An arginine on one helix of Stage 0 sporulation protein A, from Eubacteriales, marks the spot where both chains of this antibody Fv met their target. Every structure and binding effect here was computed rather than measured.

Target: MKNMIFDTSAEMTDIYDLLLRLGVTANYIGFFHTAFAVHLAIQEPERLLLVTKCLYPEVAGQYQTNWSCVERNIRMIAEIAWNRSRPFLEELARRPLMDRPKASEFLAILAAYLLPRQYGDT

Starting Fv, numbered sequentially along each chain: VH: EVQLVQSGAEVKKPGSSVKVSCKASGYTLSDYYLSWVRQAPGQGLEWMGEINQSIDYIYYAQKFQGRVTITADESTSTAYMELSSLRSEDTAVYYCARISGYSLSLEYWGQGTLVTVSS VL: NFMLTQPHSVSESPGKTVTISCTRSSGRIRRRFLQWYQQRPGSAPTTVIYRGSNRPSGVPDRFSGSIDSSSNSASLTISGLKTEDEADYYCQSQESILSPPVFGGGTKLTVL

Structure prediction before any mutation:
């Protein structure tokens, strides 16, 4: 089981920094669930098509919890980001967001922003 | 349209303080990152710090830590940068600039405020 | 911490092409965080390239940016030079999304 210590890799640092810039702090357990979910989605974007079957269970395995807790925690993080930083979140999405994003939509926005093709790090 | 309008030029004595204002229009000041950058005569750009009031975020460059204070007043749509214990080396044009959330570039700049520190 | 090194000055004739380099001293140059600014005398800088190669709206397509991983450098290329392109040019980068920005020393472009 991976504990709640920051991973110092360059990719993980970018994910943590993105969440912090959105106003989400590391005192929420969902911060780490979200960061790991984004990491997995960057590696294999098809995970975002099957969040309850693939993505959330994989995150749940990493943190020894269940996928419904993962979804709820990520939803809370999305809500925090929306309430504190809606304009920045819309800039990341490159479109207006008519409603607060669902957990899966929030993950998709972050992963798309950080994908290597858009990110430019090879 | 986004605009940043700064206060006028100032002449200051060494050891005093200066407070430069930056009035934002066309957007909600507290919702975005705003940076302060200075440029000494004939020299390059130097980042001083940034603020995003909506998330209670303020960060100062190490060189200016302890001398710079960055604040914002949402009710007047005005940000401020105060630099204390002025020295002749602080003579510069001071800019405020809004950070693009997507590119992280400084995309909207104020016109600059010349601060001259002389005896 | 790293530095971005630019030539102090470059010059070229109208209609020609100039390339301005920006070399990162340590660690790997990162396209996502690589910006170029143009500053005319007496004016604030304006963005001409962001994220290594993208142009903001209103910037002519004769401005282009590129990254060379092998030399750990970025380049701003201006083709079809016009007298109005005479300015100081700064590259800027940062280590990560929340890291402080780092500016290059600037390059004075003279158009003869």
């Amino acid at each position: 089981m991976k504990n709640m210590i920051f991973d110092t890799s360059a990719e993980m640092t970018d994910i943590y920094d993105l969440l912090l810039r959105l106003g989400v702090t590391a005192n929420y357990i969902g911060f780490f669930h979200t960061a790991f979910a984004v990491h997995l989605a960057i590696q294999e974007p098809e995970r975002l098509l099957l969040v309850t079957k693939c993505l959330y269970p994989e995150v749940a395995g990493q943190y020894q919890t269940n996928w419904s807790c993962v979804e709820r925690n990520i939803r809370m993080i999305a809500e925090i980001a929306w309430n504190r930083s809606r304009p920045f979140l819309e800039e990341l999405a490159r479109r207006p967001l008519m409603d607060r994003p669902k957990a899966s939509e929030f993950l998709a926005i972050l992963a798309a922003y950080l994908l290597p093709r858009q990110y430019g790090d090879t | 349209e986004v605009q940043l309008v700064q206060s006028g030029a100032e002449v200051k004595k060494p050891g005093s303080s200066v407070k430069v204002s930056c009035k934002a229009s066309g957007y909600t000041l507290s919702d975005y990152y705003l940076s302060w950058v200075r440029q000494a005569p004939g020299q390059g750009l130097e980042w001083m710090g940034e603020i995003n009031q909506s998330i209670d975020y303020i960060y100062y460059a190490q060189k200016f830590q302890g001398r710079v204070t960055i604040t914002a007043d949402e009710s007047t749509s005005t940000a401020y940068m105060e630099l204390s214990s002025l020295r002749s080396e602080d003579t510069a044009v001071y800019y405020c600039a809004r950070i693009s959330g997507y590119s992280l570039s400084l995309e909207y700049w104020g016109q600059g405020t010349l601060v001259t520190v002389s005896s | 911490n790293f530095m971005l090194t630019q030539p102090h000055s470059v010059s070229e004739s109208p209609g020609k092409t100039v390339t301005i380099s920006c070399t990162r001293s340590s660690g790997r140059i990162r396209r996502r965080f690589l910006q170029w600014y143009q500053q005319r005398p007496g004016s604030a800088p304006t963005t001409v390239i962001y994220r290594g190669s993208n142009r903001p709206s209103g910037v002519p397509d004769r401005f282009s940016g590129s990254i060379d991983s092998s030399s750990n450098s970025a380049s701003l290329t201006i083709s079809g030079l016009k007298t109005e392109d005479e300015a100081d040019y700064y590259c800027q980068s940062q280590e990560s999304i929340l890291s402080p920005p780092v500016f290059g020393g600037g390059t004075k472009l003279t158009v003869l």

That arginine, target Arg21, formed a salt bridge with heavy-chain Glu50 and lay against heavy-chain Tyr33. The light chain covered the target's acidic Asp14 and Asp17, while the heavy chain reached its Arg84, Glu91 and Tyr113. Each design was compared with the reference, meaning the best one so far.

The heavy-chain Y102S plus light-chain L98I variant was dropped, being predicted to bind far worse. The CDR-H3 tyrosine had rested against target Arg94 and Tyr113, and the CDR-L3 leucine against Asp17, Leu20 and Arg21. Losing the ring or moving the leucine's branch point could have spoiled the fit, but the variant could not be placed reliably.

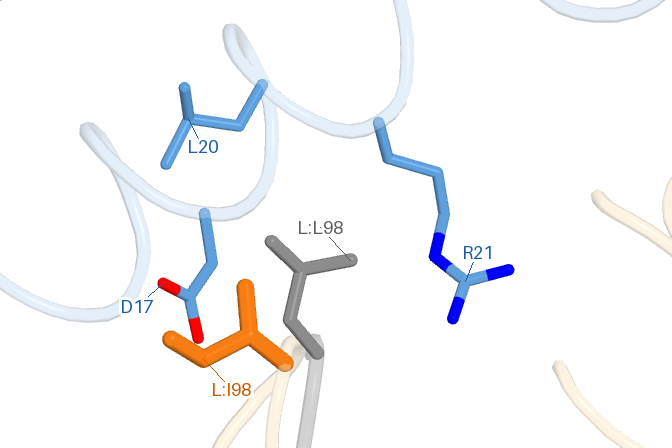
Light-chain L98I overlaid on the reference pose, old side chain gray and new orange, with target Asp17, Leu20 and Arg21 in blue. The close-ups each come from a single predicted structure, whose polar contacts are dashed; the text follows the consensus of the predictions, so the two can differ.

In the light-chain R32V variant, predicted recognition was much poorer than in the reference. This CDR-L1 arginine had hydrogen-bonded to the backbone of target Tyr113. No dependable pose emerged with valine, plausibly because its short, nonpolar side chain cannot supply that bond.

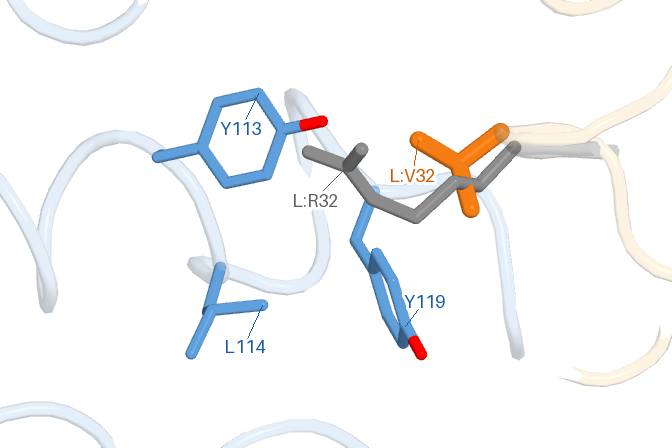
Light-chain R32V overlaid on the reference pose, with target Tyr113, Leu114 and Tyr119.

With light-chain S96R, the modelled complex seemed more tightly bound, and this became the reference. The CDR-L3 serine had hydrogen-bonded to target Asp17, whereas arginine formed a salt bridge with it and also lay along Thr13. Matching the acidic patch apparently outweighed the contacts that neighbouring light-chain Ile97 gave up.

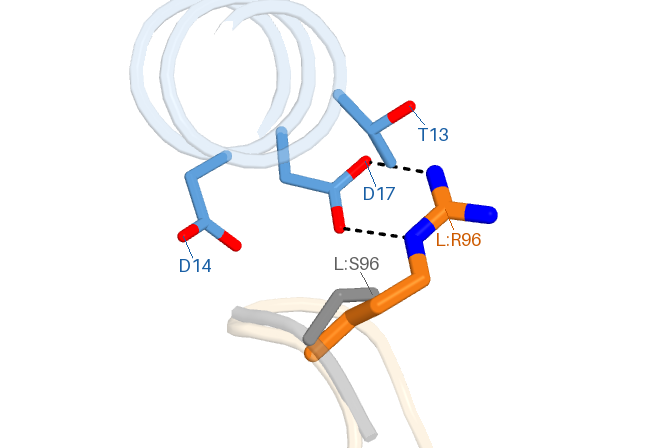
Light-chain S96R beside target Thr13, Asp14 and Asp17.

Once heavy-chain L104F and light-chain R32Y were introduced, the Fv became a much weaker predicted binder, with no trustworthy pose. The leucine had touched target Arg21, while the arginine by now paired with Asp14 and bonded to the Leu114 backbone. Lost charge or added aromatic bulk could have been responsible.

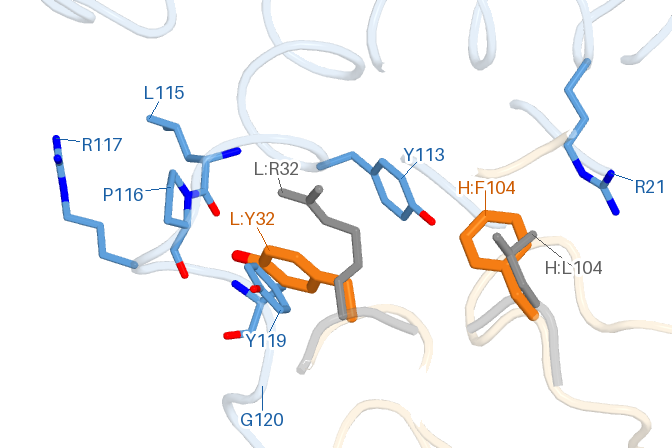
Light-chain R32Y and heavy-chain L104F overlaid on the reference pose, near target Arg21, Tyr113 and Tyr119.

Predicted binding with heavy-chain S54Y worsened. In CDR-H2, serine's hydrogen bond to the target Arg84 backbone gave way to one from tyrosine to the Asn83 backbone. The ring leaned on Arg84, but heavy-chain Asp56 lost its salt bridge to that residue, suggesting that the bulk disturbed the loop's fit.

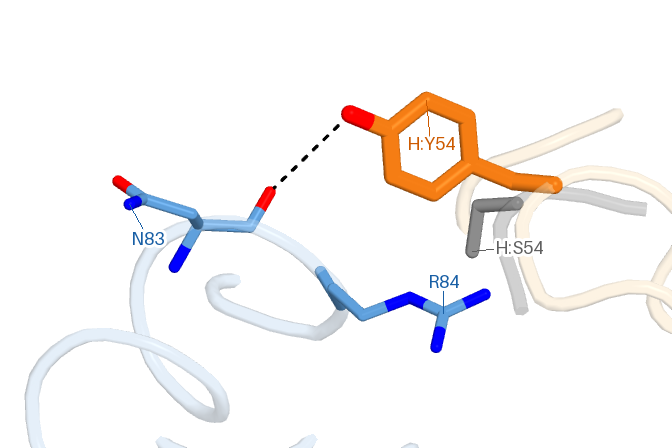
Heavy-chain S54Y with target Asn83 and Arg84.

The heavy-chain G101R variant was discarded, with far worse computed binding. The CDR-H3 glycine had bonded through its backbone to target Glu91. Arginine made a salt bridge there and touched Pro87 and Phe88, yet heavy-chain Tyr32 and Ser54 lost their contacts. A large side chain here probably displaced the adjacent loops.

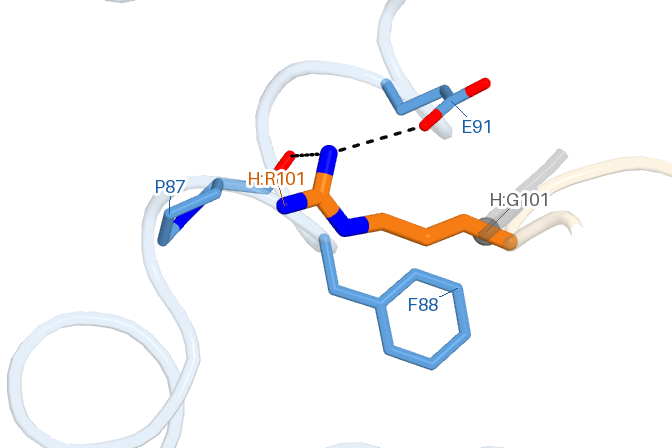
Heavy-chain G101R with target Pro87, Phe88 and Glu91.

In the heavy-chain L104M plus light-chain N54Y variant, predicted recognition about equalled that of the reference, so neither substitution was kept. Methionine met target Arg21 as leucine had. In CDR-L2, tyrosine traded asparagine's bond to the target Gly120 backbone for one to Arg117 and lay against both, without a net benefit for the pair.

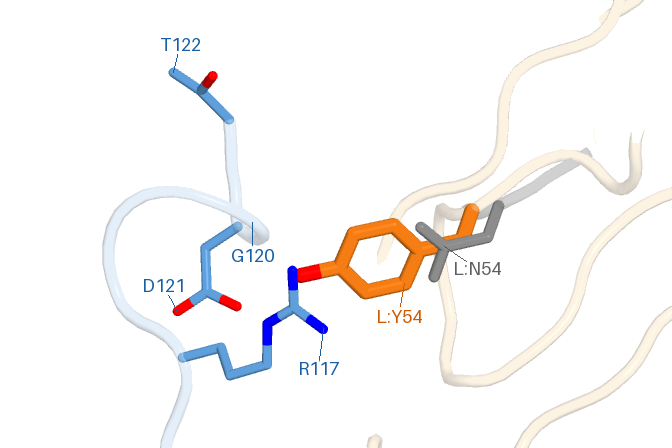
Light-chain N54Y with target Arg117, Gly120, Asp121 and Thr122.

With heavy-chain N52Y/S54N, the modelled complex seemed tighter, and both were carried forward. Position 52 had lacked a consistent contact, but tyrosine reached target Phe88 and hydrogen-bonded to Ser85 and the Arg84 backbone. Asparagine at 54 preserved serine's bond to that backbone. The added reach may have offset the loss of heavy-chain Asp56's salt bridge, though this design could not separate the two substitutions.

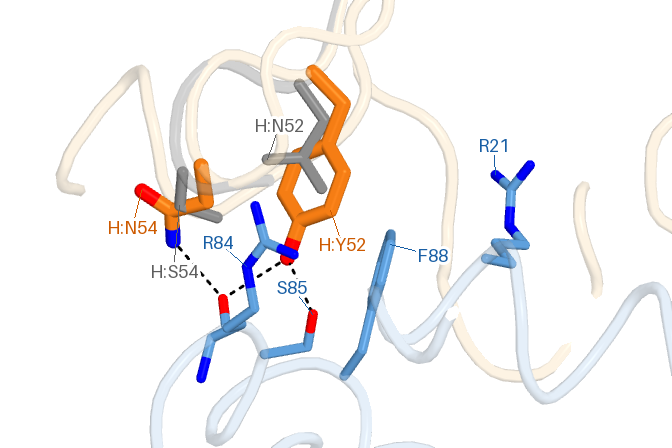
Heavy-chain N52Y/S54N with target Arg21, Arg84, Ser85 and Phe88.

Once light-chain R30D/R32V went in, the Fv was expected to bind far more weakly. Light-chain Arg30 had paired with target Asp14, and light-chain Arg32 with target Asp121 and the Tyr113 and Leu114 backbones. No reliable pose was found, but removing both positive charges and putting an acid near Asp14 was probably unfavorable.

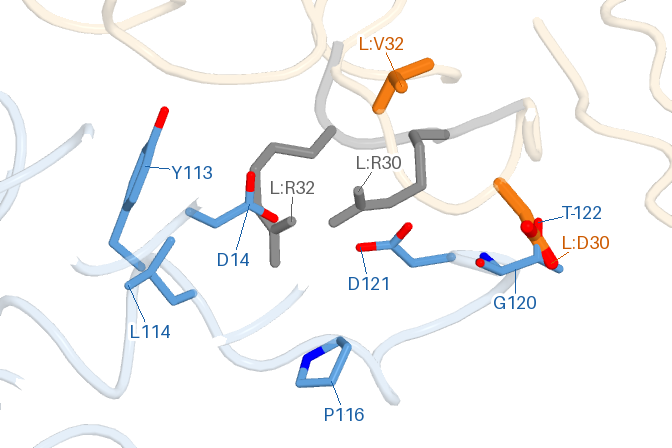
Light-chain R30D/R32V overlaid on the reference pose, near target Asp14, Tyr113, Leu114 and Asp121.

Computed binding with light-chain R96K worsened. Lysine still touched target Thr13 but lost the packing and salt bridge with Asp17. Positive charge alone seemed insufficient, perhaps because arginine's longer reach and broad guanidinium group suited that carboxylate better.

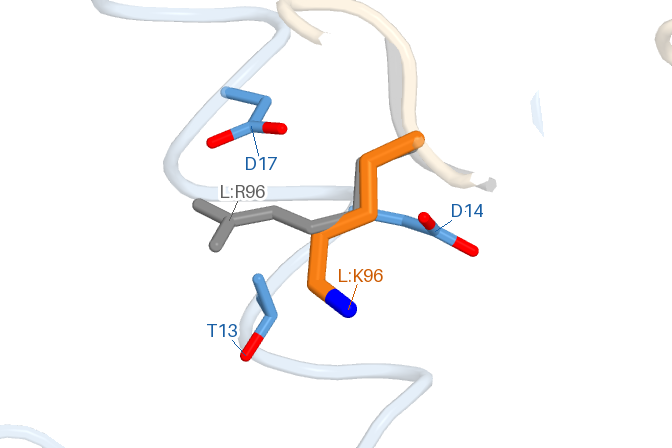
Light-chain R96K beside target Thr13, Asp14 and Asp17.

The heavy-chain Y57F plus light-chain E95L/I97L variant was a keeper, predicted to bind better. Positions 57 and 95 made no lasting target contact before or after. At 97, isoleucine had packed against target Asp17, Leu18 and Arg21, whereas leucine spanned Asp14, Asp17, Leu18 and Tyr113 and bonded to Arg21 through its own backbone. That repacking may have helped, but the gain belonged to all three together.

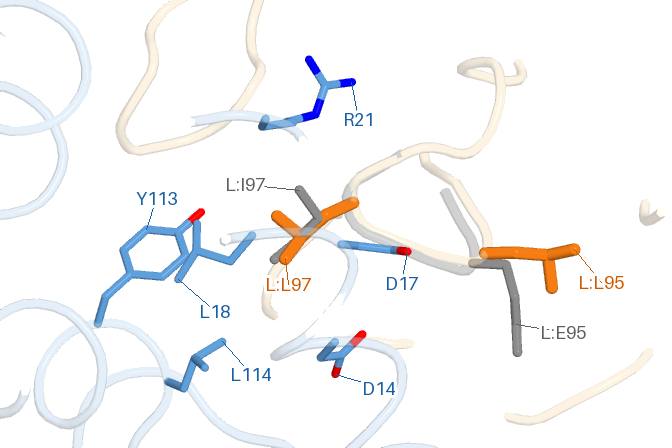
Light-chain E95L/I97L with target Asp14, Asp17, Leu18, Arg21 and Tyr113.

In the heavy-chain I99M variant, predicted recognition improved, making it the reference. The CDR-H3 isoleucine had only grazed target Glu91, and methionine also brushed Arg21 and Phe88. A flexible, unbranched chain may have filled the space better, though such faint contacts hardly explain the gain.

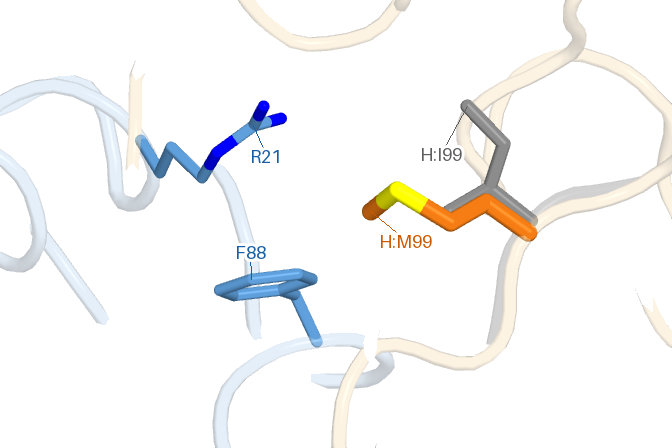
Heavy-chain I99M with target Arg21 and Phe88.

With heavy-chain D31F/N54D/G101H, the modelled complex seemed much more loosely bound. Position 31 still met target Pro87, and 54 stayed marginal near Arg84. Histidine pressed against target Phe88 and Glu91 but lacked glycine's backbone bond to Tyr113, while heavy-chain Tyr33 and Tyr52 lost contacts. Crowding at 101 would echo G101R, although the other substitutions may have contributed.

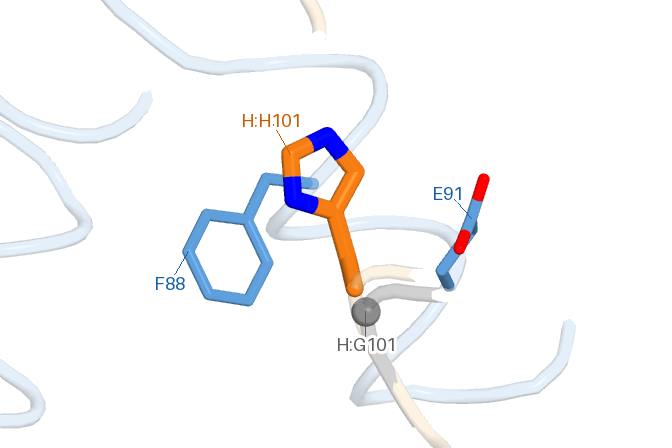
Heavy-chain G101H with target Phe88 and Glu91.

Predicted binding with light-chain Y50D held about level, and the reference stayed. This framework tyrosine had merely skimmed target Arg94, and aspartate made no persistent contact, so the position seemed peripheral.

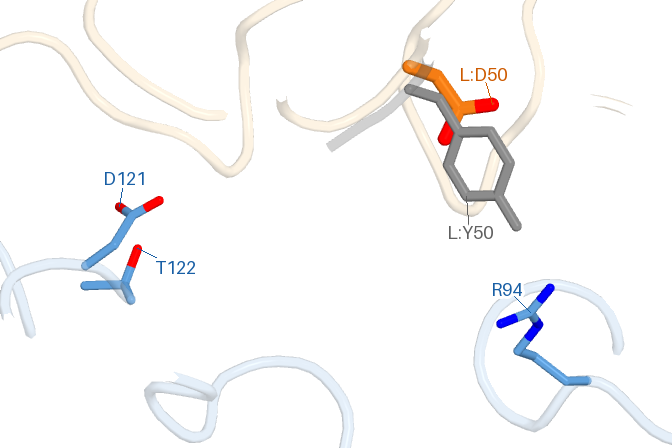
Light-chain Y50D with target Arg94, Asp121 and Thr122.

The heavy-chain Y52T variant was dropped, with far worse predicted binding. Tyrosine had rested on target Ser85, whereas threonine found no regular partner. Heavy-chain Ile55 also lost touch with target Leu22, and light-chain Leu97 with target Tyr113, suggesting that the ring helped seat the wider interface.

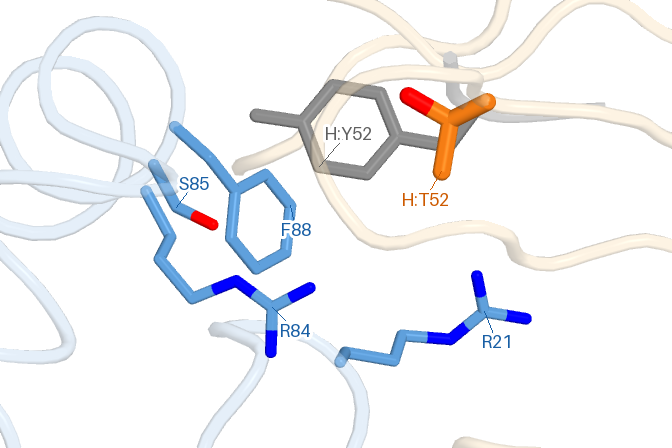
Heavy-chain Y52T with target Arg21, Arg84, Ser85 and Phe88.

The best design overall combined heavy-chain N52Y/S54N/Y57F/I99M with light-chain E95L/S96R/I97L and was predicted to bind far better than the start, with a confidently modelled interface.

Its sequence: VH: EVQLVQSGAEVKKPGSSVKVSCKASGYTLSDYYLSWVRQAPGQGLEWMGEIYQNIDFIYYAQKFQGRVTITADESTSTAYMELSSLRSEDTAVYYCARMSGYSLSLEYWGQGTLVTVSS VL: NFMLTQPHSVSESPGKTVTISCTRSSGRIRRRFLQWYQQRPGSAPTTVIYRGSNRPSGVPDRFSGSIDSSSNSASLTISGLKTEDEADYYCQSQLRLLSPPVFGGGTKLTVL

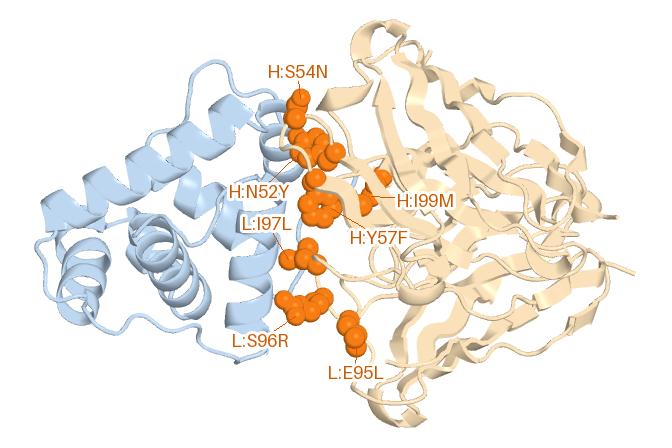
The final complex, target pale blue and Fv pale orange, with side chains that differ from the start as orange spheres.

For this target, the predictions favored light-chain arginines at 30 and 96, facing target Asp14 and Asp17, and at 32, bonding to the target's Tyr113 and Leu114 backbones. Around target Arg21, the favored interface used the charge of heavy-chain Glu50, the ring of heavy-chain Tyr33 and leucines at light-chain 97 and 98. Elsewhere in the heavy chain, it had tyrosine at 52 against target Ser85, isoleucine at 55 against target Arg84, flexible methionine at 99, glycine at 101 beside target Glu91, and tyrosine at 102 against target Arg94 and Tyr113.

The predictions argued against removing the CDR-L1 arginines, using lysine at light-chain 96, shrinking heavy-chain 52, or adding bulk at heavy-chain 54 or 101. At 101, even a new salt bridge came with much poorer predicted binding.